User: The surface this antibody Fv covers is a stretch of helix and the loop after it, on a bacterial protein containing a putative MazG NTP pyrophosphohydrolase catalytic core domain.

Target: MSNIYEDAVEKFGKDHQLLVTAEELSEAAVKIIQLVNRKRDVEDELIEELADCIIMLRQCKVIYGAELDAAVDRKLKKVAGHVYGS

Starting binder: VH: QVQLVQSGAEVKKPGASVKVSCKASGYDDDSLDINWVRQAPGQGLEWMGWIFPSIGIANYAQKVQGRVTMTADTSTSTAYMDLRSLRSDDTAVYYCARLTGVEDDGYFLVLGVWGQGTTVTVSS VL: DIVMTQTPLSLSVTPGQPASISCKSSQSVVNKKGYNFLYWYLQKPGQPPQLLIYEASKRFSGVPDRFSGSGSGTDFTLKISRVEAEDVGIYYCMQGYEEPETFGQGTKVEIK

This is the structural model for those sequences.
Amino acid sequence: MSNIYEDAVEKFGKDHQLLVTAEELSEAAVKIIQLVNRKRDVEDELIEELADCIIMLRQCKVIYGAELDAAVDRKLKKVAGHVYGS
Amino acid sequence: QVQLVQSGAEVKKPGASVKVSCKASGYDDDSLDINWVRQAPGQGLEWMGWIFPSIGIANYAQKVQGRVTMTADTSTSTAYMDLRSLRSDDTAVYYCARLTGVEDDGYFLVLGVWGQGTTVTVSS
Amino acid sequence: DIVMTQTPLSLSVTPGQPASISCKSSQSVVNKKGYNFLYWYLQKPGQPPQLLIYEASKRFSGVPDRFSGSGSGTDFTLKISRVEAEDVGIYYCMQGYEEPETFGQGTKVEIK
Repeated sequence: MSNIYEDAVEKFGKDHQLLVTAEELSEAAVKIIQLVNRKRDVEDELIEELADCIIMLRQCKVIYGAELDAAVDRKLKKVAGHVYGS
Repeated sequence: QVQLVQSGAEVKKPGASVKVSCKASGYDDDSLDINWVRQAPGQGLEWMGWIFPSIGIANYAQKVQGRVTMTADTSTSTAYMDLRSLRSDDTAVYYCARLTGVEDDGYFLVLGVWGQGTTVTVSS
Repeated sequence: DIVMTQTPLSLSVTPGQPASISCKSSQSVVNKKGYNFLYWYLQKPGQPPQLLIYEASKRFSGVPDRFSGSGSGTDFTLKISRVEAEDVGIYYCMQGYEEPETFGQGTKVEIK
């Protein structure tokens, strides 16, 4: 019936999960900068943070639904233009 | 060449705050970290953290966590370090230092450019 | 935190003679790709630190070839083959392997 992402949003609430999403995105950003600019051995930690980000973004999909899906589709067309076109 | 020019010396009382600026002149790349390092009188160097100016994300040493805020204004190529709730043991010269590439080395970024230092004196 | 220990803490050298400074880290500063995140800085009187050596043994741009670094893992050495008057100051090793990045206590080099 419902999935884990729907259940989490209902249990904890939209605003709480959006703030958790902000925290996870910020933690992943620090790890990326440490990895790329500072060459830290943080790839395992980055994978953990990215997993947390993916989990939270799937909850954002629950919150915003088809509107988020449509925005992703529009953005993918733009990305395809940059990757394959001129 | 990039040069880093810091704001002038500050004298503060315990409990006050200080904001040190670090302005890059010449070519500046806001995707290269600005680090802050301090040196108490007669003592060695202590790393305080860095800021990634492009998106304003910073990471701080645990010792100063909660009292420091590092920011950047990419439109003026200026980084700032704001240290609050000053104590006498915060008396130091504060340096900014920028990551730079190394010629013929595609892997390492190094702290190759340093500001002149800003003396902060905290006394009653 | 990784503790960086320098010896000696003070060194008095006759001009033209060699000098050697040791730096030992409390744990390895080698990343998974085998690079040593060990740096040497010189702080001349009244000046900010300036980078001399990165990756344990590579000279930074403009550093004279009388400066050389060696070592790996936890034991590192900076050598000055012929000390000149302009080499006076405090030498620091630093690890960039993990945060917080940490410096040794410094070695003051003077001319006799």

What holds them together?

Advisor: The heavy chain lies against target Val30, Ile33 and Asn37, the light chain meets Gln34, Arg40 and Asp41, and both reach Arg38 and Lys39. Binder residues are labelled heavy or light and numbered sequentially along each chain. All structures and outcomes here are computed rather than measured, and real binding may differ.

User: What does heavy L32F/L99M/Y107L do?

Advisor: Heavy Leu32 grazes target Asn37, heavy Leu99 grazes Asn37 and Arg38, and heavy Tyr107 rests on Lys39, hydrogen-bonding to it through its own backbone. The variant is predicted to bind much more weakly than the start. It has no reliable modelled placement, so contacts cannot show which mutation is responsible.

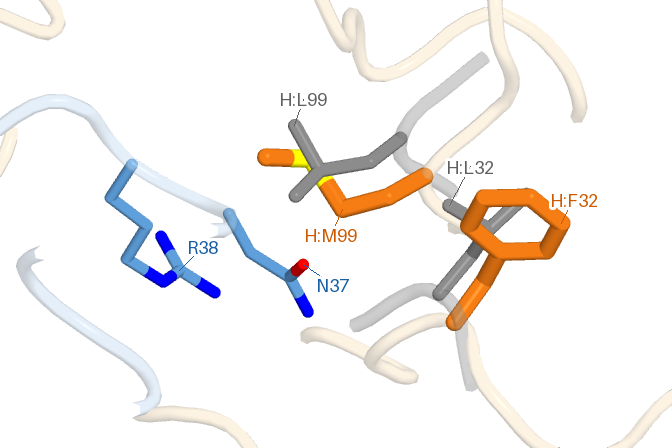
Heavy L99M and L32F near target Asn37 and Arg38, with old side chains gray, new ones orange and target residues blue. Throughout, dashed lines are the polar contacts of just the one model drawn; the description keeps to bonds found in a majority of the models.

User: And light Y97K?

Advisor: Light Tyr97 only brushes target Arg40 and Asp41. Predicted binding is essentially unchanged. Lysine is equally peripheral, which may be why its charge earns nothing near Asp41. The start remains the running best.

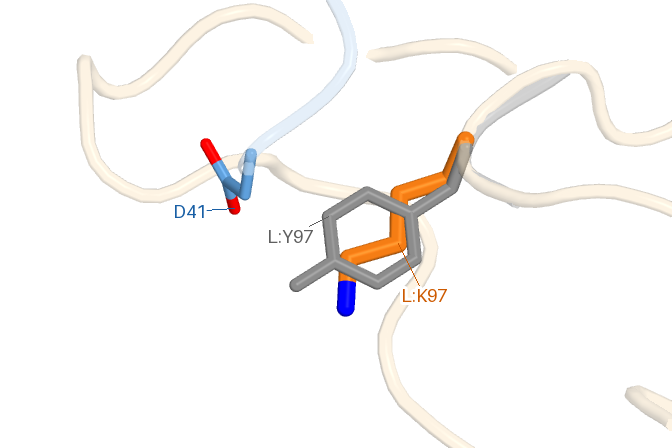
Light Y97K beside target Asp41.

User: What about heavy D33E with light E98Q/E101D?

Advisor: Heavy Asp33 hydrogen-bonds to target Asn37 and forms a salt bridge with Arg38. Light Glu98 skims Arg40, while light Glu101 pairs with both arginines. This variant is predicted to bind much more tightly and becomes the running best.

Heavy Glu33 gives up the salt bridge but lies along Asn37, keeping that hydrogen bond. Light Gln98 stays marginal, and light Asp101 holds both arginines. Target Arg38 trades heavy Asn35 and Trp50 for heavy Leu99, light Tyr97 settles against Asp41, and heavy Ile57 leaves Ile33. The altered acid lengths may fit better around Arg38, though no single mutation can be credited.

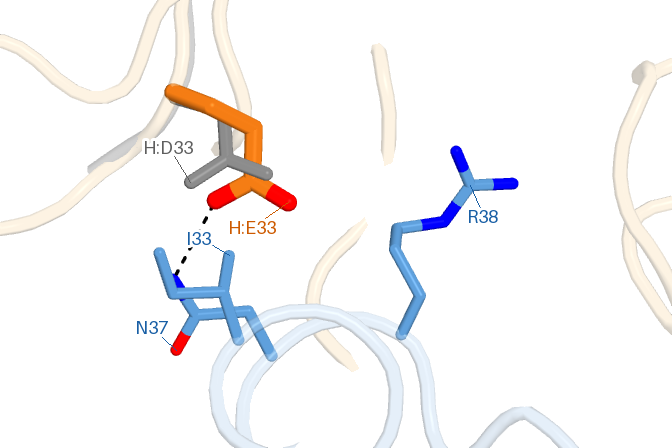
Heavy D33E with target Ile33, Asn37 and Arg38.

User: How does heavy E33Y/L99D with light G96W fare?

Advisor: Heavy Glu33 holds target Asn37, heavy Leu99 leans on Arg38, and the light Gly96 backbone bonds to Arg40. The combination is expected to hurt badly. No dependable bound arrangement emerges; two added rings could crowd the interface, but that is conjecture.

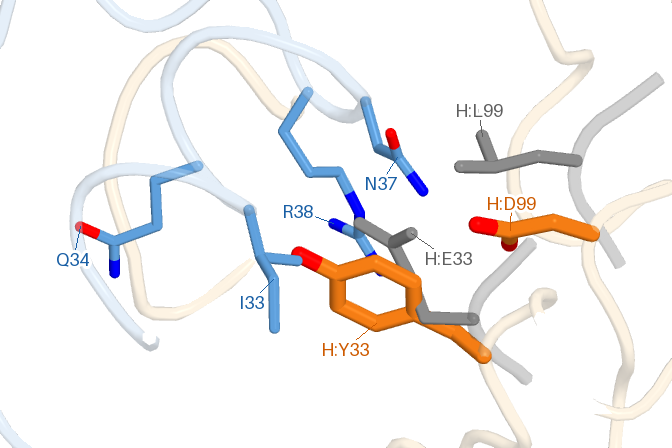
Heavy E33Y and L99D among target Ile33, Gln34, Asn37 and Arg38.

User: And heavy Y107R/L109F with light Y97V?

Advisor: Heavy Tyr107 meets target Lys39, heavy Leu109 covers Asn37, and light Tyr97 touches and hydrogen-bonds to Asp41. Expected binding stays level with the running best. Heavy Arg107 keeps the backbone bond to Lys39 and adds a hydrogen bond to Asn37, which heavy Phe109 still covers. Light Val97 largely releases Asp41, perhaps offset by new loop contacts from heavy Phe108, light Asn31 and light Lys32.

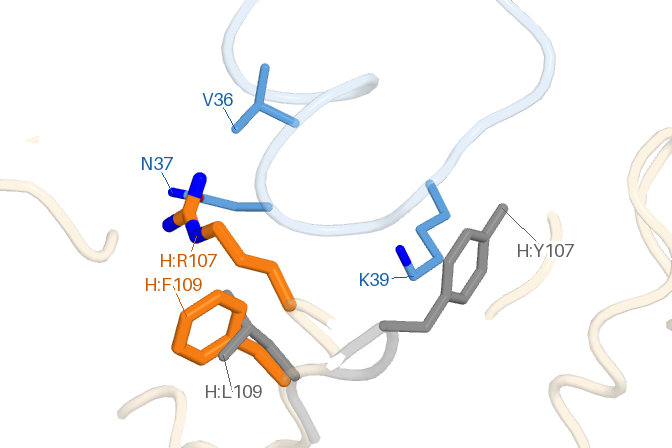
Heavy Y107R and L109F near target Val36, Asn37 and Lys39.

User: What happens with light G96S?

Advisor: Light Gly96 offers target Arg40 a backbone hydrogen bond. The serine variant is expected to be a much weaker binder. That bond survives, but Arg38 leaves heavy Leu99 and returns to heavy Asn35 and Trp50. Even a small side chain here may disturb how the arginines are seated.

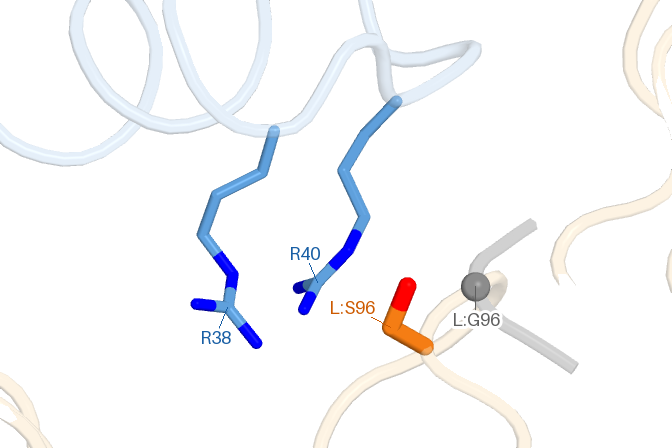
Light G96S with target Arg38 and Arg40.

User: Light F37L?

Advisor: Light Phe37 sits against target Lys39. No appreciable change in binding is predicted. Leucine makes the same contact, suggesting that the lysine's hydrocarbon stem does not need an aromatic partner.

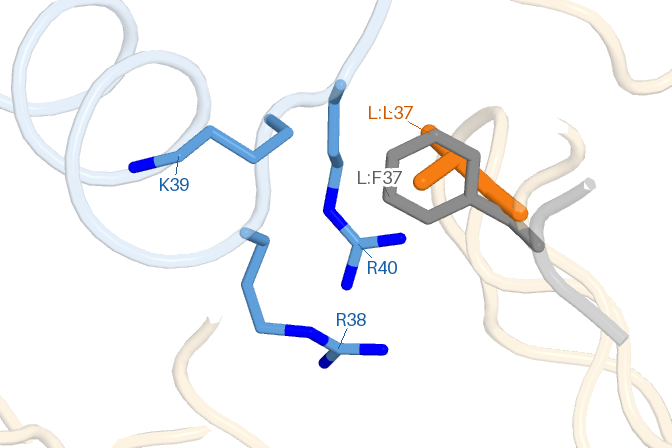
Light F37L near target Arg38, Lys39 and Arg40.

User: What of heavy S31R/E33Q with light Y97F?

Advisor: The heavy Ser31 backbone and heavy Glu33 both bond to target Asn37, and light Tyr97 bonds to Asp41. Together the mutations are expected to be neutral. Heavy Arg31 retains its backbone bond, while heavy Gln33 bonds to Asn37 through its backbone and touches Asn37 and Arg38. Light Phe97 meets Asp41 without a hydrogen bond. Gains and losses could be cancelling.

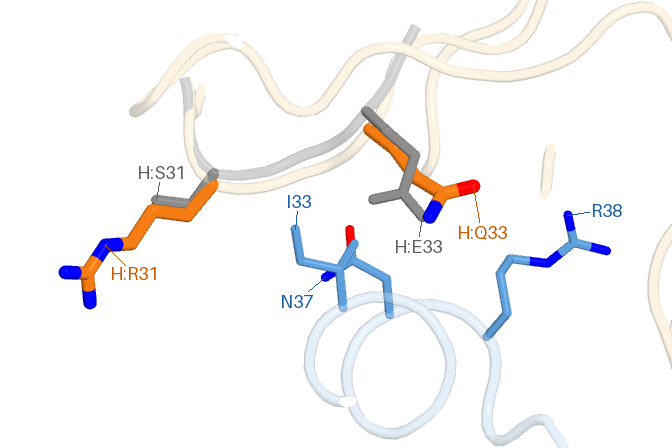
Heavy E33Q and S31R with target Ile33, Asn37 and Arg38.

User: And light Y97F alone?

Advisor: This removes the hydroxyl from the tyrosine that bonds to target Asp41. Predicted binding holds steady. The ring still lies against Asp41, so the lost hydrogen bond appears dispensable.

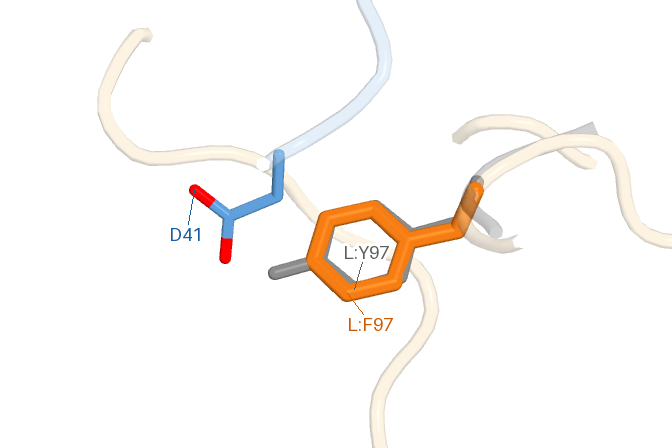
Light Y97F beside target Asp41.

User: What does heavy I57Q change?

Advisor: Heavy Ile57 hardly reaches target Ser26, Ala29 and Val30. The mutation is expected neither to help nor to hurt. Glutamine bonds to Ser26 and contacts Ala29, Val30 and Ile33, but the cost of stripping water from its amide may absorb the gain.

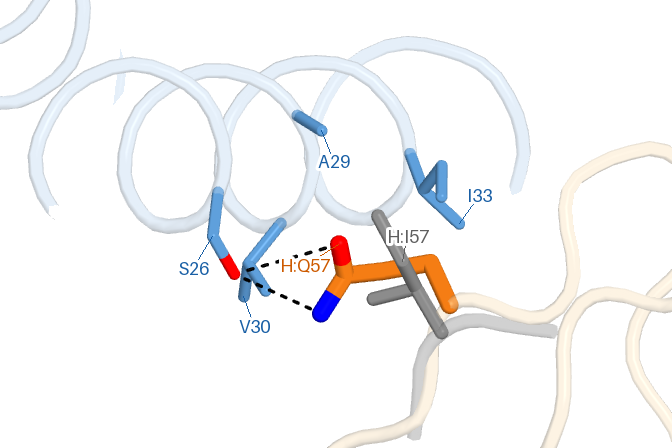
Heavy I57Q with target Ser26, Ala29, Val30 and Ile33.

User: How about heavy S31R alone?

Advisor: Heavy Ser31 bonds to target Asn37 through its backbone. This variant is predicted to bind more tightly and is carried forward as the running best. Arginine makes only that same bond, so contacts do not explain the gain. Since light Y97F alone is neutral, heavy E33Q may have masked this benefit earlier.

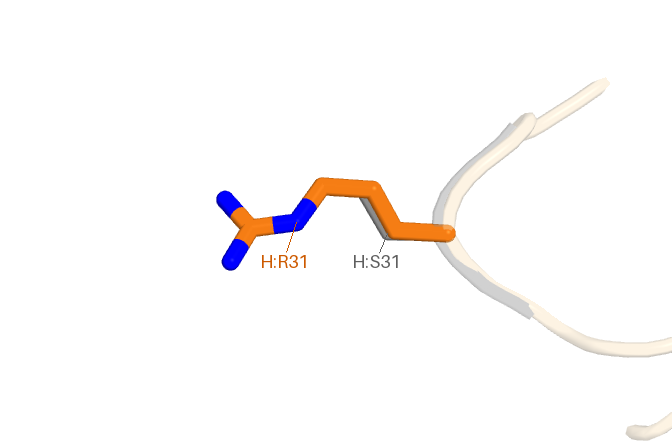
Heavy S31R, with no target residue close enough to be drawn.

User: And heavy F52L/A58T/L109G?

Advisor: Heavy Phe52 presses on target Ile33, heavy Ala58 grazes Val30, and heavy Leu109 covers Asn37. A much weaker binder is expected. Heavy Leu52 and Thr58 keep similar contacts, and the heavy Gly109 backbone bonds to Asn37 and Arg38, but heavy Tyr107 loses its bond to Lys39. The new bonds probably cannot repay the missing hydrophobic bulk, though the mutations are not separated.

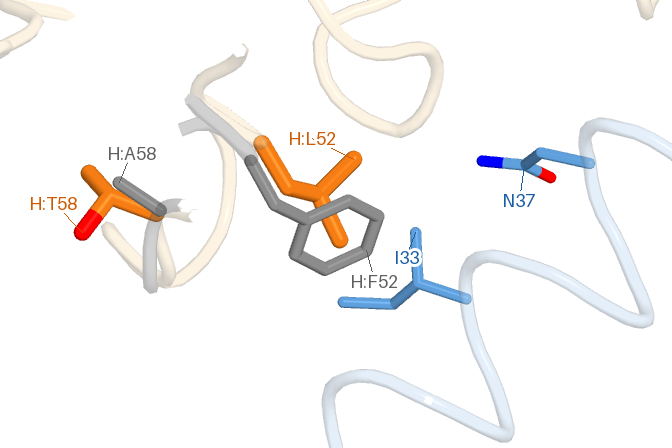
Heavy F52L and A58T with target Ile33 and Asn37.

User: Heavy E33T?

Advisor: Heavy Glu33 lies along target Asn37 and hydrogen-bonds to it. Threonine is expected to hurt greatly. It manages only a backbone bond, while Arg38 switches from heavy Leu99 to heavy Asn35, and heavy Asn59 leaves Val30. Reach seems to matter, consistent with the shorter aspartate in the start and the milder outcome with glutamine.

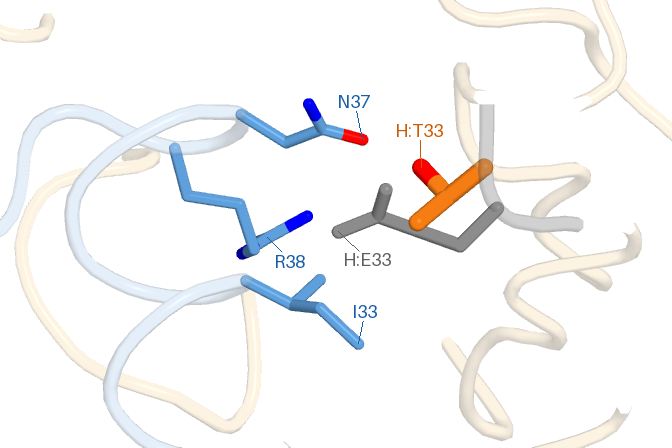
Heavy E33T near target Ile33, Asn37 and Arg38.

User: What about heavy F108Y with light Y35D/Y97K?

Advisor: Heavy Phe108 and light Tyr35 have no lasting target contact; light Tyr97 engages target Asp41. The variant is predicted to bind about as well as the running best. The first two positions stay unengaged, and light Lys97 forms a salt bridge and a backbone bond with Asp41. Those may merely replace what tyrosine supplies.

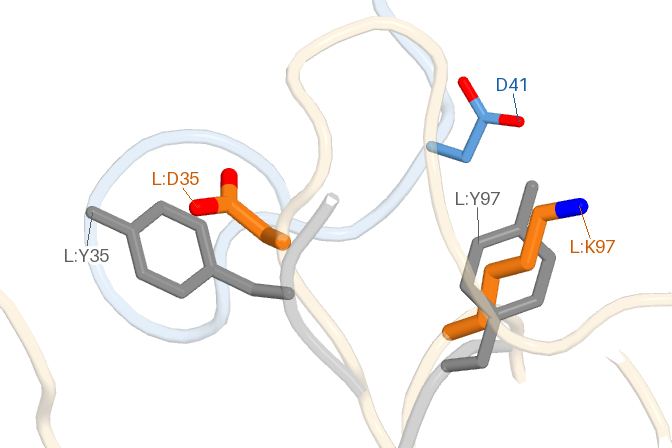
Light Y97K and Y35D with target Asp41.

User: And heavy F52L/G101R/F108Y?

Advisor: Heavy Phe52 contacts target Ile33, whereas heavy Gly101 and Phe108 lack consistent partners. With these mutations the Fv is predicted to bind more weakly. Heavy Leu52 still meets Ile33, heavy Arg101 finds no partner, and heavy Tyr108 touches Lys39 as heavy Tyr107 loses its bond there. Both variants containing F52L lose that bond, hinting that the ring matters without isolating it.

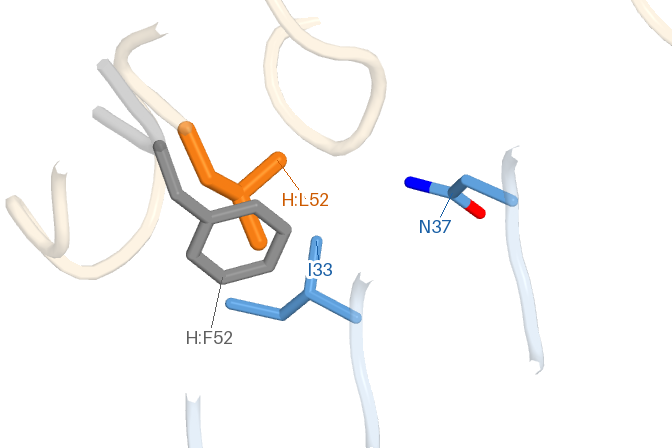
Heavy F52L near target Ile33 and Asn37.

User: How does heavy L32V/L99Y/L109M compare?

Advisor: Heavy Leu32 brushes target Asn37, heavy Leu99 sits against Asn37 and Arg38, and heavy Leu109 also covers Asn37. This set is expected to hurt substantially. Heavy Val32 stays marginal, heavy Tyr99 touches Arg38 and bonds to Arg40, and heavy Met109 shifts to Lys39. Arg38 picks up heavy Glu33 and Asn35, but light Glu99 loses its Arg40 salt bridge and heavy Tyr107 its Lys39 bond. Uncovering Asn37 and crowding the arginines are plausible causes.

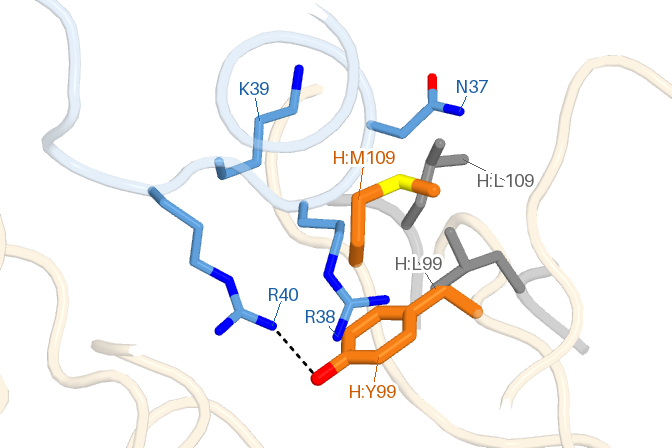
Heavy L99Y and L109M among target Asn37, Arg38, Lys39 and Arg40.

User: And heavy F108Y alone?

Advisor: Heavy Phe108 has no persistent contact with the target. Expected binding is about the same. Tyrosine is similarly unengaged, so its hydroxyl probably has nothing to contribute.

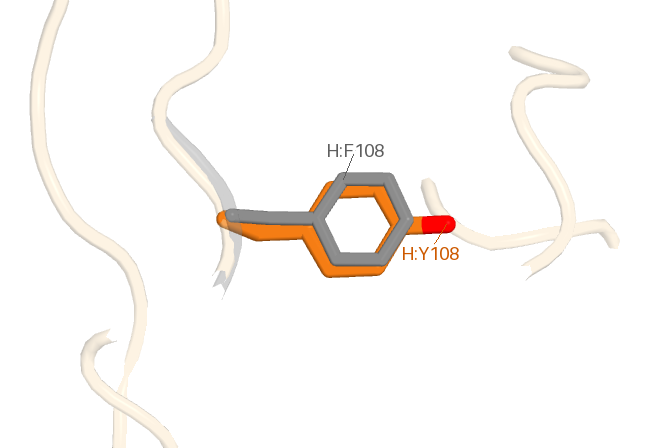
Heavy F108Y, with no target residue near enough to be drawn.

User: Which design comes out best, and what does this target want?

Advisor: The best carries heavy S31R/D33E and light E98Q/E101D. Its interface is confidently modelled, and it is predicted to bind much more tightly than the start.

Final binder: VH: QVQLVQSGAEVKKPGASVKVSCKASGYDDDRLEINWVRQAPGQGLEWMGWIFPSIGIANYAQKVQGRVTMTADTSTSTAYMDLRSLRSDDTAVYYCARLTGVEDDGYFLVLGVWGQGTTVTVSS VL: DIVMTQTPLSLSVTPGQPASISCKSSQSVVNKKGYNFLYWYLQKPGQPPQLLIYEASKRFSGVPDRFSGSGSGTDFTLKISRVEAEDVGIYYCMQGYQEPDTFGQGTKVEIK

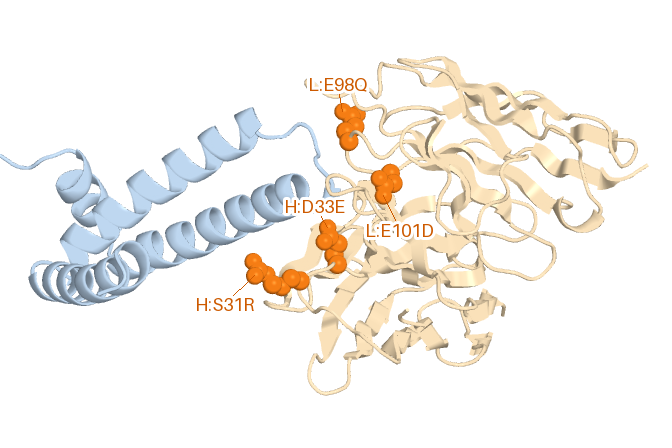
The final complex, target pale blue and binder pale orange, with side chains that differ from the start as orange spheres.

The predictions favor a close fit around target Asn37 through Arg40. Asn37 suits a long polar side chain, heavy Glu33, flanked by heavy Leu99 and Leu109. The arginines suit acids, with light Asp101 pairing with both and light Glu99 linking Arg40 to Gln34. Heavy Trp50 and Phe52 give the hydrophobic Val30 and Ile33 patch aromatic cover, and heavy Tyr107 and light Phe37 meet Lys39, with leucine acceptable in place of the latter. Heavy Arg31 is favored for unclear reasons, while light 97 and heavy 57 and 108 tolerate change.

The predictions disfavor adding a side chain at light Gly96, shortening heavy Glu33 and, on evidence from combined mutations only, replacing heavy Leu99 or shrinking heavy Phe52 or Leu109. Extra hydrogen bonds are no guarantee: the one between heavy Asn35 and target Arg38 recurs in designs predicted to bind more weakly.